# Nanobody variants against a nuclear transport factor 2 family protein

The target was a nuclear transport factor 2 family protein from Gammaproteobacteria: MSTEASCKLDIMEVMSRYALASDNKNYDLLRSLFSDDATISMQFDSDFLGGQGVHFDDPASFIAFVKETATVYRASQHLLGNPLIDVDGEVASIRVNLIGTAFYQDTSTPDTTLYGFYEVALAKMPGSWKIQKLTFTSIGSK

The starting nanobody, numbered sequentially along its chain: QVQLVESGGGLVQPGRSLRLSCAASGYTFPIVAAAWYRQAPGKQRELVASILGSSIINYADSVKGRFTISRDNGKNTVYLQMNSLKPEDTAVYYCNVNFGHYWGQGTQVTVSS

Modelled complex:
């Protein structure tokens, strides 16, 4: 098995753990996937924030935001698919689609499904690949 | 079932302040997203202010520096503090919580001498 193929599998595992950590509300696991200097951005296809995206300069602020907003969900599922991975030495990138469904604690709120994709830059660090930059782009929801 | 009740509107002179409240009843979980919209006669409803989570806040350019959105999850209530009111702020103001499923009846704000 080539070193590049092994790296691609490891990178896919990082993103799979991102989905698992998010859905299980496991914020220690979620934090462990990011380098200390990582940044996170989200771009939505609505006017709710005046057409602006959301940007976090560090993982702690991103996780605090995720932790607070997830309190309205009784369950969620991040389903990732169609990964495209480039590895160049100790840096890599992945683009992967998301179908994310939220099930609300308030049963009068209909389930929502978010469609979009992640674009992620990673660096090889001692013991594992870490996310250095993560961008989510929403395509739509229903 | 969730009901939203806006209050705090009225007739005020230019330069004065009002504080709008939006109380959510039948909702037992945190308010994690909220927005105020306004609609003047003959105009489309426009976003005035929004808050996402504890710290992500957006304001329309026309109200920046004058209006402040906030929330109090202990009271399931969203606020809009409106300072230095202008005649152009005259509209019916509506609140919306947790991504748009519910709208209140609105509260009239009229700014005139």
């Amino acid at each position: 098995m080539s070193t590049e193929a092994s790296c691609k599998l490891d990178i896919m595992e990082v993103m799979s753990r991102y989905a698992l950590a998010s859905d299980n509300k496991n914020y220690d696991l979620l934090r462990s996937l990011f380098s200390d200097d990582a940044t996170i951005s989200m771009q939505f296809d609505s006017d709710f924030l005046g057409g602006q995206g959301v940007h976090f300069d560090d993982p702690a602020s991103f996780i605090a935001f995720v932790k607070e907003t997830a309190t309205v969900y009784r369950a969620s599922q991040h389903l990732l698919g169609n990964p495209l991975i480039d590895v160049d030495g100790e840096v890599a990138s992945i683009r992967v689609n998301l179908i994310g469904t939220a099930f609300y604690q308030d049963t009068s709120t209909p389930d929502t499904t978010l469609y979009g994709f992640y674009e992620v830059a990673l660096a090889k660090m001692p013991g594992s690949w870490k996310i250095q930059k993560l961008t989510f782009t929403s395509i739509g929801s229903k | 079932q969730v009901q939203l009740v806006e209050s705090g509107g009225g007739l005020v002179q230019p330069g004065r302040s009002l504080r709008l409240s939006c109380a959510a009843s039948g909702y037992t979980f945190p308010i994690v997203a909220a927005a105020w919209y306004r609609q003047a006669p003959g105009k489309q409803r426009e976003l005035v202010a929004s808050i996402l989570g504890s710290s992500i806040i957006n304001y329309a350019d026309s109200v920046k520096g004058r209006f402040t959105i906030s929330r109090d999850n202990g009271k399931n209530t969203v606020y809009l503090q409106m300072n230095s009111l202008k005649p152009e702020d005259t509209a019916v103001y509506y609140c919306n919580v947790n991504f748009g499923h519910y709208w209140g009846q609105g509260t009239q704000v009229t700014v005139s001498s």

All structures and outcomes here were computed rather than measured, and real binding may differ.

1. N98V, in CDR3 of the starting nanobody, was predicted to strengthen binding. The asparagine had only grazed target V72, whereas valine rested against target Y104, whose ring probably suited a nonpolar neighbour. Elsewhere, binder S54 gained a hydrogen bond to target E68, while binder A35, L47 and S50 lost their packing with target F48. This variant became the incumbent.

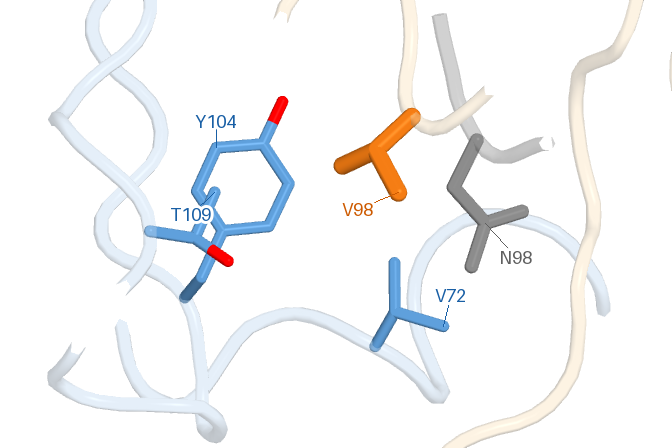
N98V beside target V72, Y104 and T109, with the old side chain gray, the new one orange and target residues blue. Throughout, dashed lines are the polar contacts of just the one model drawn; the description keeps to bonds found in a majority of the models.

2. Y27S with Y102N was expected to reduce affinity sharply. In CDR1, Y27 had lain against target D106, but serine merely brushed target S108 and T109. In CDR3, Y102 had hydrogen-bonded to that same pair, and asparagine found no lasting partner. The pose shifted, and binder V98 and F99 left target Y104. Either tyrosine could have been holding this loop, and both were retained.

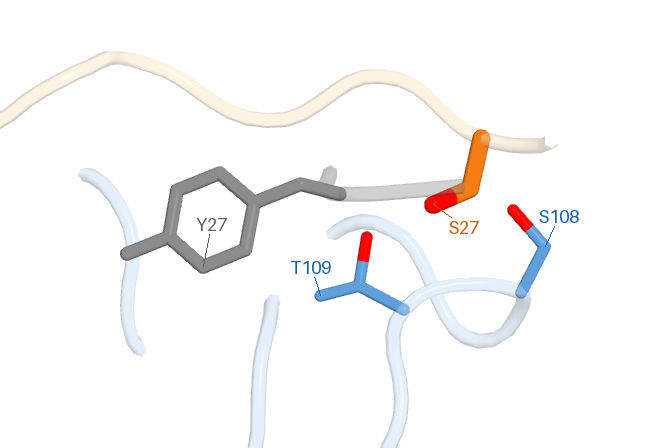
Y27S near target S108 and T109, with the old binder laid onto the new pose.

3. With Y27V alone, predicted binding was greatly reduced. Valine scarcely reached target D106, and binder F29 and V32 lost contact with target Q105 and V72, respectively. This isolated position 27 and suggested that a short side chain could not replace the tyrosine's reach and broad face. The incumbent stood.

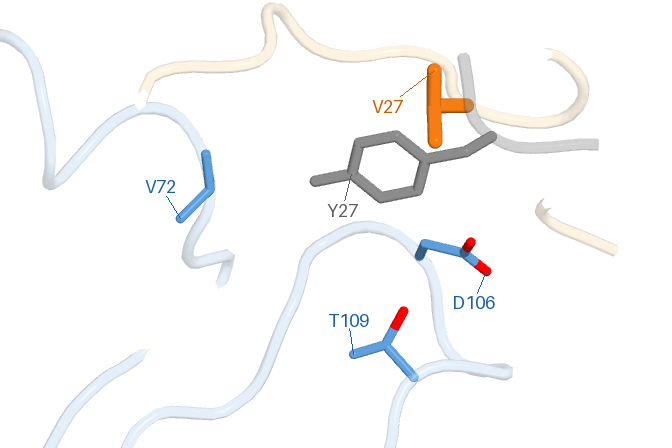
Y27V with target V72, D106 and T109.

4. The pair L52A and F99L was predicted to weaken binding. In CDR2, L52 had nestled among target F44, L49 and F65, of which alanine kept only L49. At CDR3 position 99, leucine stayed against target F48 but exchanged Y104 for T112. Both substitutions gave up contact with aromatic rings, a plausible cost that could not be divided between them. Neither was kept.

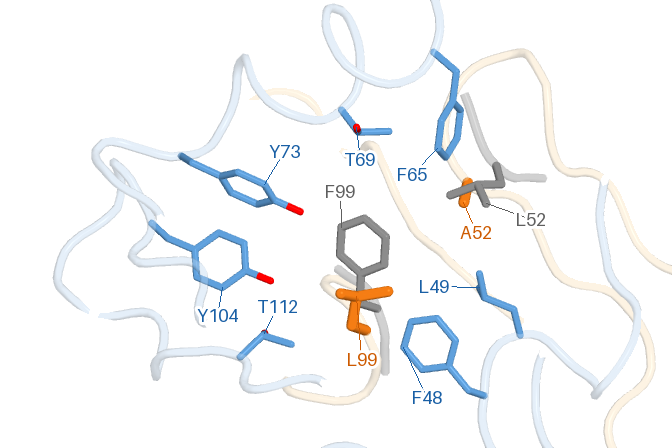
F99L and L52A among target F48, L49, F65, Y73, Y104 and T112.

5. Combining Y27N and H101K was expected to reduce affinity substantially. Asparagine, like the other short replacements at 27, made only glancing contact. In CDR3, H101 had sat against target Y104, T109 and P110, with hydrogen bonds to the P110 backbone and T112. Lysine lost all of this and just grazed target K142 in a shifted pose. Since losing Y27 had been costly alone, the histidine's share was uncertain. The pair was discarded.

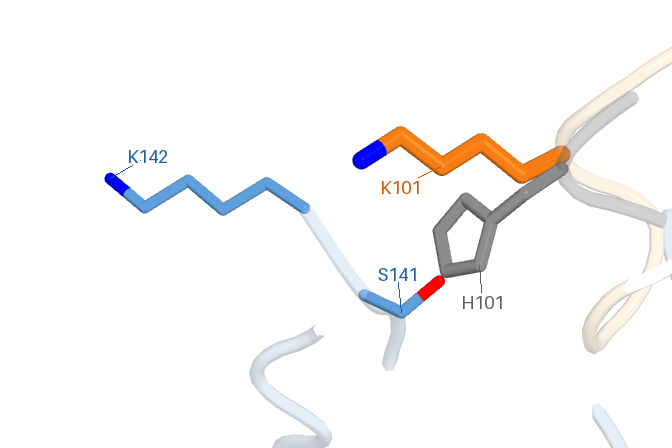
H101K near target S141 and K142, with the old binder laid onto the new pose.

6. N58K left predicted binding essentially unchanged. Both side chains at this CDR2 position leaned on target Q52, and lysine added a hydrogen bond to the backbone of target G53. That bond brought no evident benefit, perhaps because it had to compete with water and restrain a flexible side chain. The incumbent kept N58.

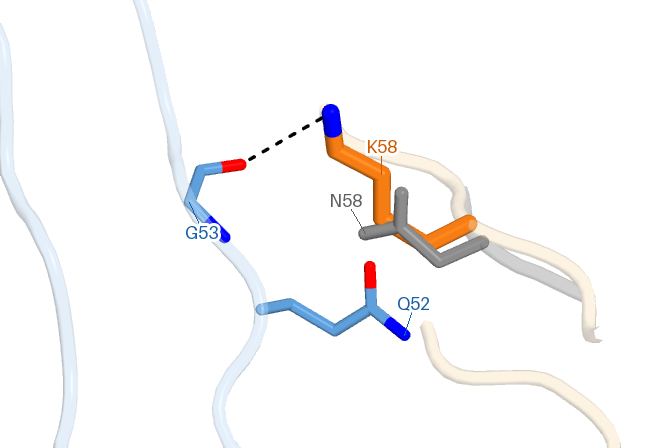
N58K beside target Q52 and G53.

7. S55K with I56F, both in CDR2, was expected to enhance affinity. Neither residue at 55 engaged the target consistently. At 56, phenylalanine met the same target residues as isoleucine: V54, F65 and the target's own F56. A ring may have filled this aromatic patch more fully, although the lysine's contribution was not separated. Binder F99 also picked up target Y73. Both substitutions entered the incumbent.

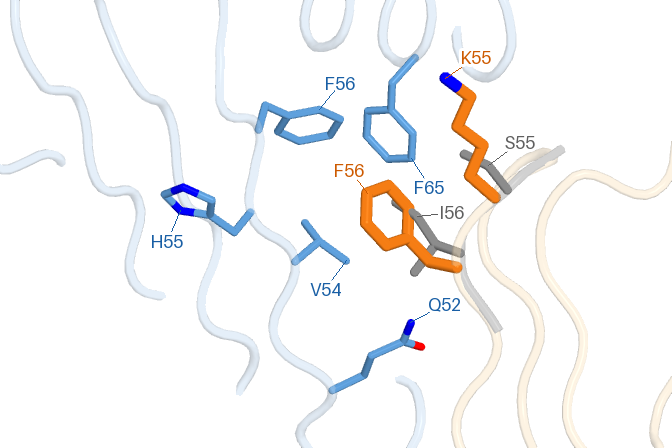
I56F and S55K with target Q52, V54, H55, F56 and F65.

8. Predicted binding fell steeply with L52I and F56W. Isoleucine at 52 kept target L49 and F65 but, like alanine earlier, lost F44. Tryptophan held target F56 and F65 while trading V54 for A64 and E68, and binder S50 lost its hydrogen bond to target Q52. The larger ring may have been displaced toward the helix, or the altered branching at 52 may have fitted poorly. The incumbent was retained.

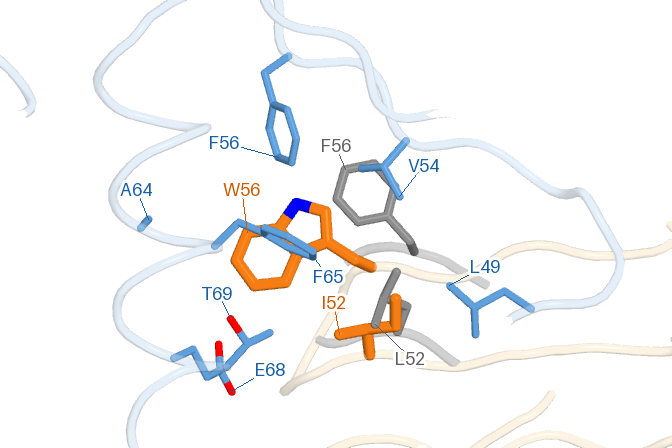
F56W and L52I among target L49, V54, F56, A64, F65 and E68.

9. F56Y together with Y102Q was predicted to weaken binding markedly. Tyrosine at 56 preserved the contacts with target V54, F56 and F65. Glutamine at 102, however, lost the hydrogen bonds to target S108 and T109, and neighbouring binder H101 slipped off target Y104 and T109. New bonds from binder G26 and Y37 did not compensate. The contacts pointed to position 102 without isolating it, and neither substitution was adopted.

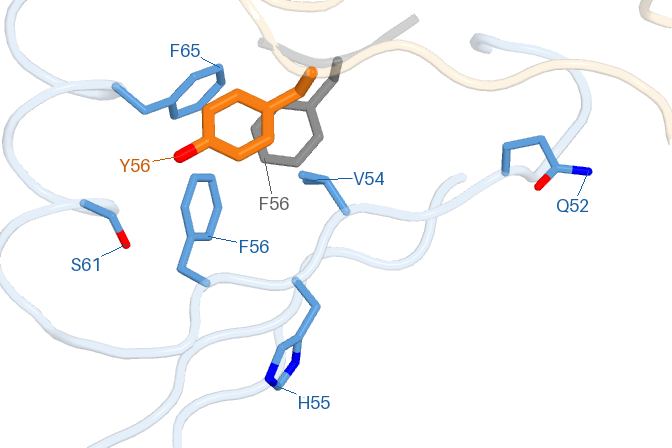
F56Y with target Q52, V54, H55, F56, S61 and F65.

10. A33G, in CDR1, was expected to reduce affinity. Alanine had made only light contact with target L49, glycine made none that persisted, and binder F99 lost target Y73. The methyl group may have mattered mainly by steadying the local backbone, which glycine leaves more flexible. A33 stayed.

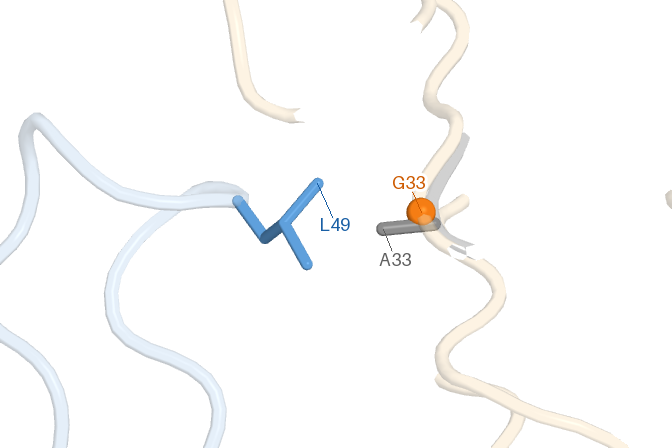
A33G near target L49.

11. For P30K with H101M, predicted binding was reduced. At CDR1 position 30, lysine skimmed target T71 and V72 much as proline had. Methionine at 101 touched target T109 and T112 but lost Y104, P110 and both of the histidine's hydrogen bonds. As with lysine at 101, a flexible chain seemed a poor substitute for a polar ring, though a cost from P30K remained possible. The incumbent was unchanged.

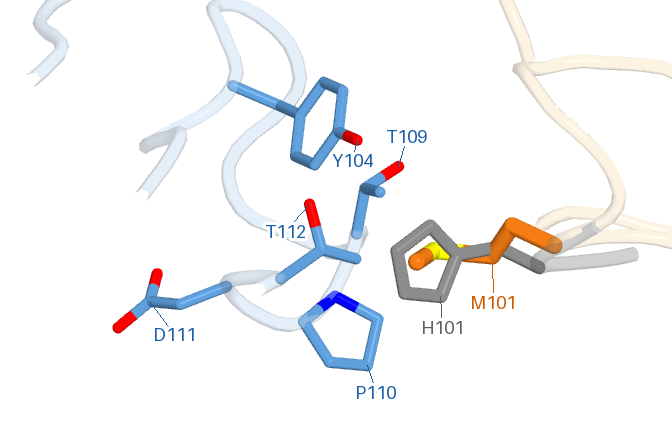
H101M with target Y104, T109, P110, D111 and T112.

12. A34P and F99Y together were predicted to weaken binding. Proline in CDR1 gave up the alanine's faint contact with target L49. Tyrosine at 99 kept target F48 and gained L49, but left Y73 and Y104. Binder V32 also lost target T69, and the salt bridge from framework R71 to target E68 disappeared. Backbone strain from proline or an ill-fitting hydroxyl could have been responsible, and both substitutions were dropped.

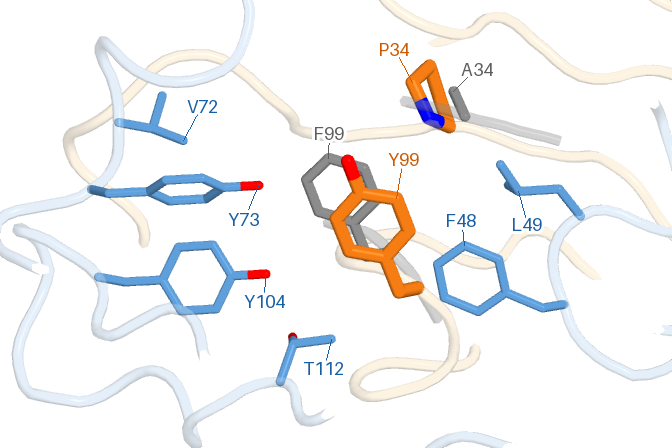
F99Y and A34P among target F48, L49, V72, Y73, Y104 and T112.

13. With F29S and P30N in CDR1, predicted binding was improved. F29 had rested on target Q105 and D106, which serine only brushed, and position 30 remained marginal. The gain appeared next door, where binder T28 formed backbone and side-chain hydrogen bonds to target D106. Removing the bulky ring, the rigid proline or both may have let the loop settle against the aspartate. This became the incumbent.

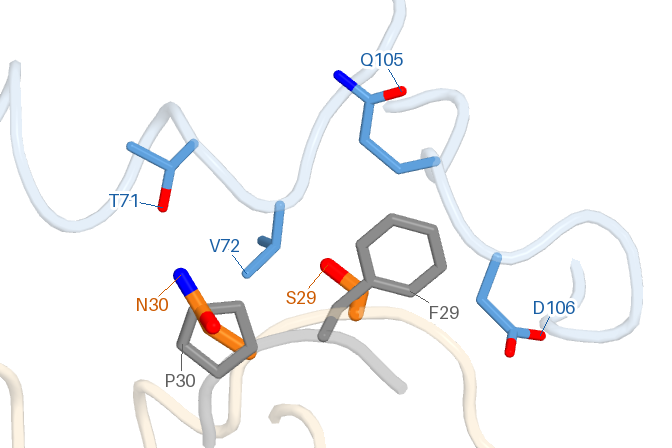
F29S and P30N near target T71, V72, Q105 and D106.

14. S29G with F56I was expected to reduce affinity considerably. Glycine lost the serine's light contacts and may have loosened CDR1. Isoleucine, the original residue at 56, still touched target V54, F56 and F65, so the contacts did little to explain so large a drop. Neither substitution was carried forward.

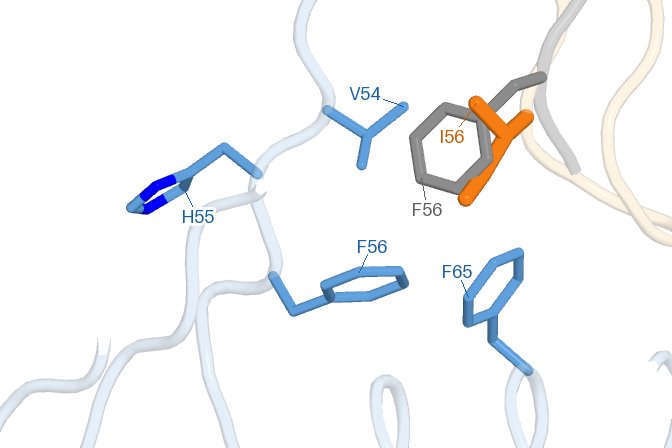
F56I against target V54, H55, F56 and F65.

15. Predicted binding was reduced by T28E with F56Y. Glutamate kept the backbone hydrogen bond to target D106 but lost the threonine's side-chain bond and placed a negative charge beside the aspartate. Repulsion was a likely cost, although tyrosine at 56, again with unchanged partners, was never tested alone. The incumbent held.

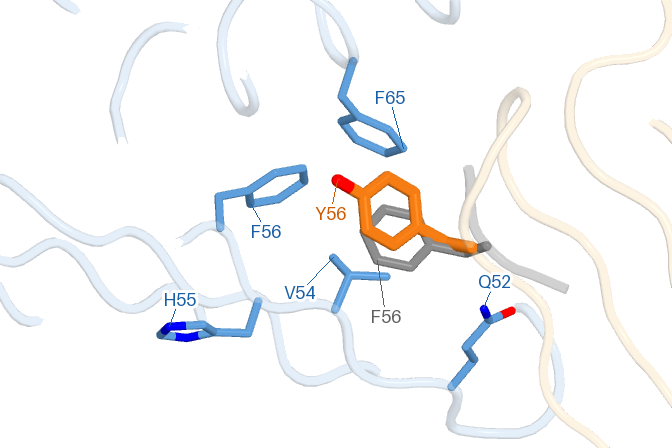
F56Y beside target Q52, V54, H55, F56 and F65.

16. F56V on its own was predicted to weaken binding. Valine reached the same target V54, F56 and F65, and binder L47 and L52 even gained contacts with target G50 and T69, respectively. The smaller side chain presumably covered the hydrophobic patch less completely. This directly supported phenylalanine over valine, and binder F56 was kept.

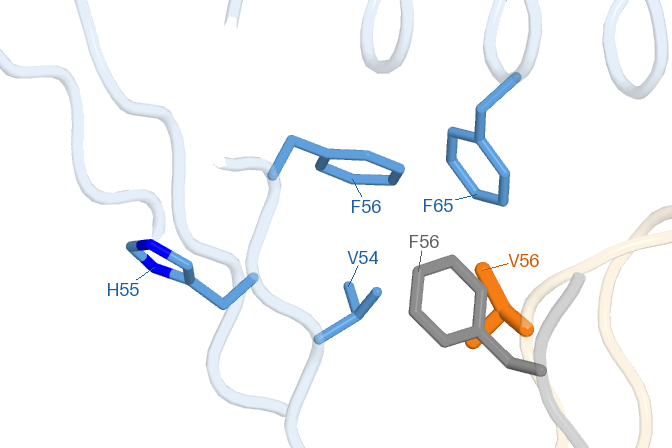
F56V against target V54, H55, F56 and F65.

The best design was variant 13, carrying F29S, P30N, S55K, I56F and N98V. Its interface was modelled with confidence, and its predicted binding was greatly improved over the start.

Its sequence: QVQLVESGGGLVQPGRSLRLSCAASGYTSNIVAAAWYRQAPGKQRELVASILGSKFINYADSVKGRFTISRDNGKNTVYLQMNSLKPEDTAVYYCNVVFGHYWGQGTQVTVSS

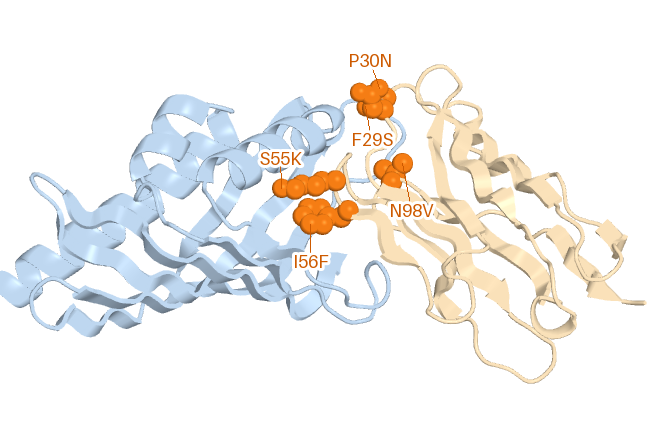
The final complex, with the target pale blue, the binder pale orange and side chains that differ from the start as orange spheres.

The predictions favored closely fitted nonpolar side chains on the target's hydrophobic surfaces: binder F56 against V54, F56 and F65; binder L52 among F44, F48, L49 and F65; binder F99 against F48, Y73 and Y104; and binder V98 beside Y104. Along the target stretch from D106 to T112, they favored rings and hydrogen-bonding groups, with binder Y27 and T28 at D106, H101 at P110 and T112, and Y102 at S108 and T109. Small polar residues at binder 29 and 30 suited this arrangement as a pair. On the target helix, E68 was met by hydrogen bonds from binder S54 and a salt bridge from R71, though neither residue was varied.

Single substitutions argued against shrinking binder 27 or 56 and against glycine at 33. With less certainty, because they came in pairs, the predictions also disfavored an acidic residue facing target D106, tyrosine or tryptophan at binder 56, glycine at 29, proline at 34, and the replacements tried for L52, F99, H101 and Y102.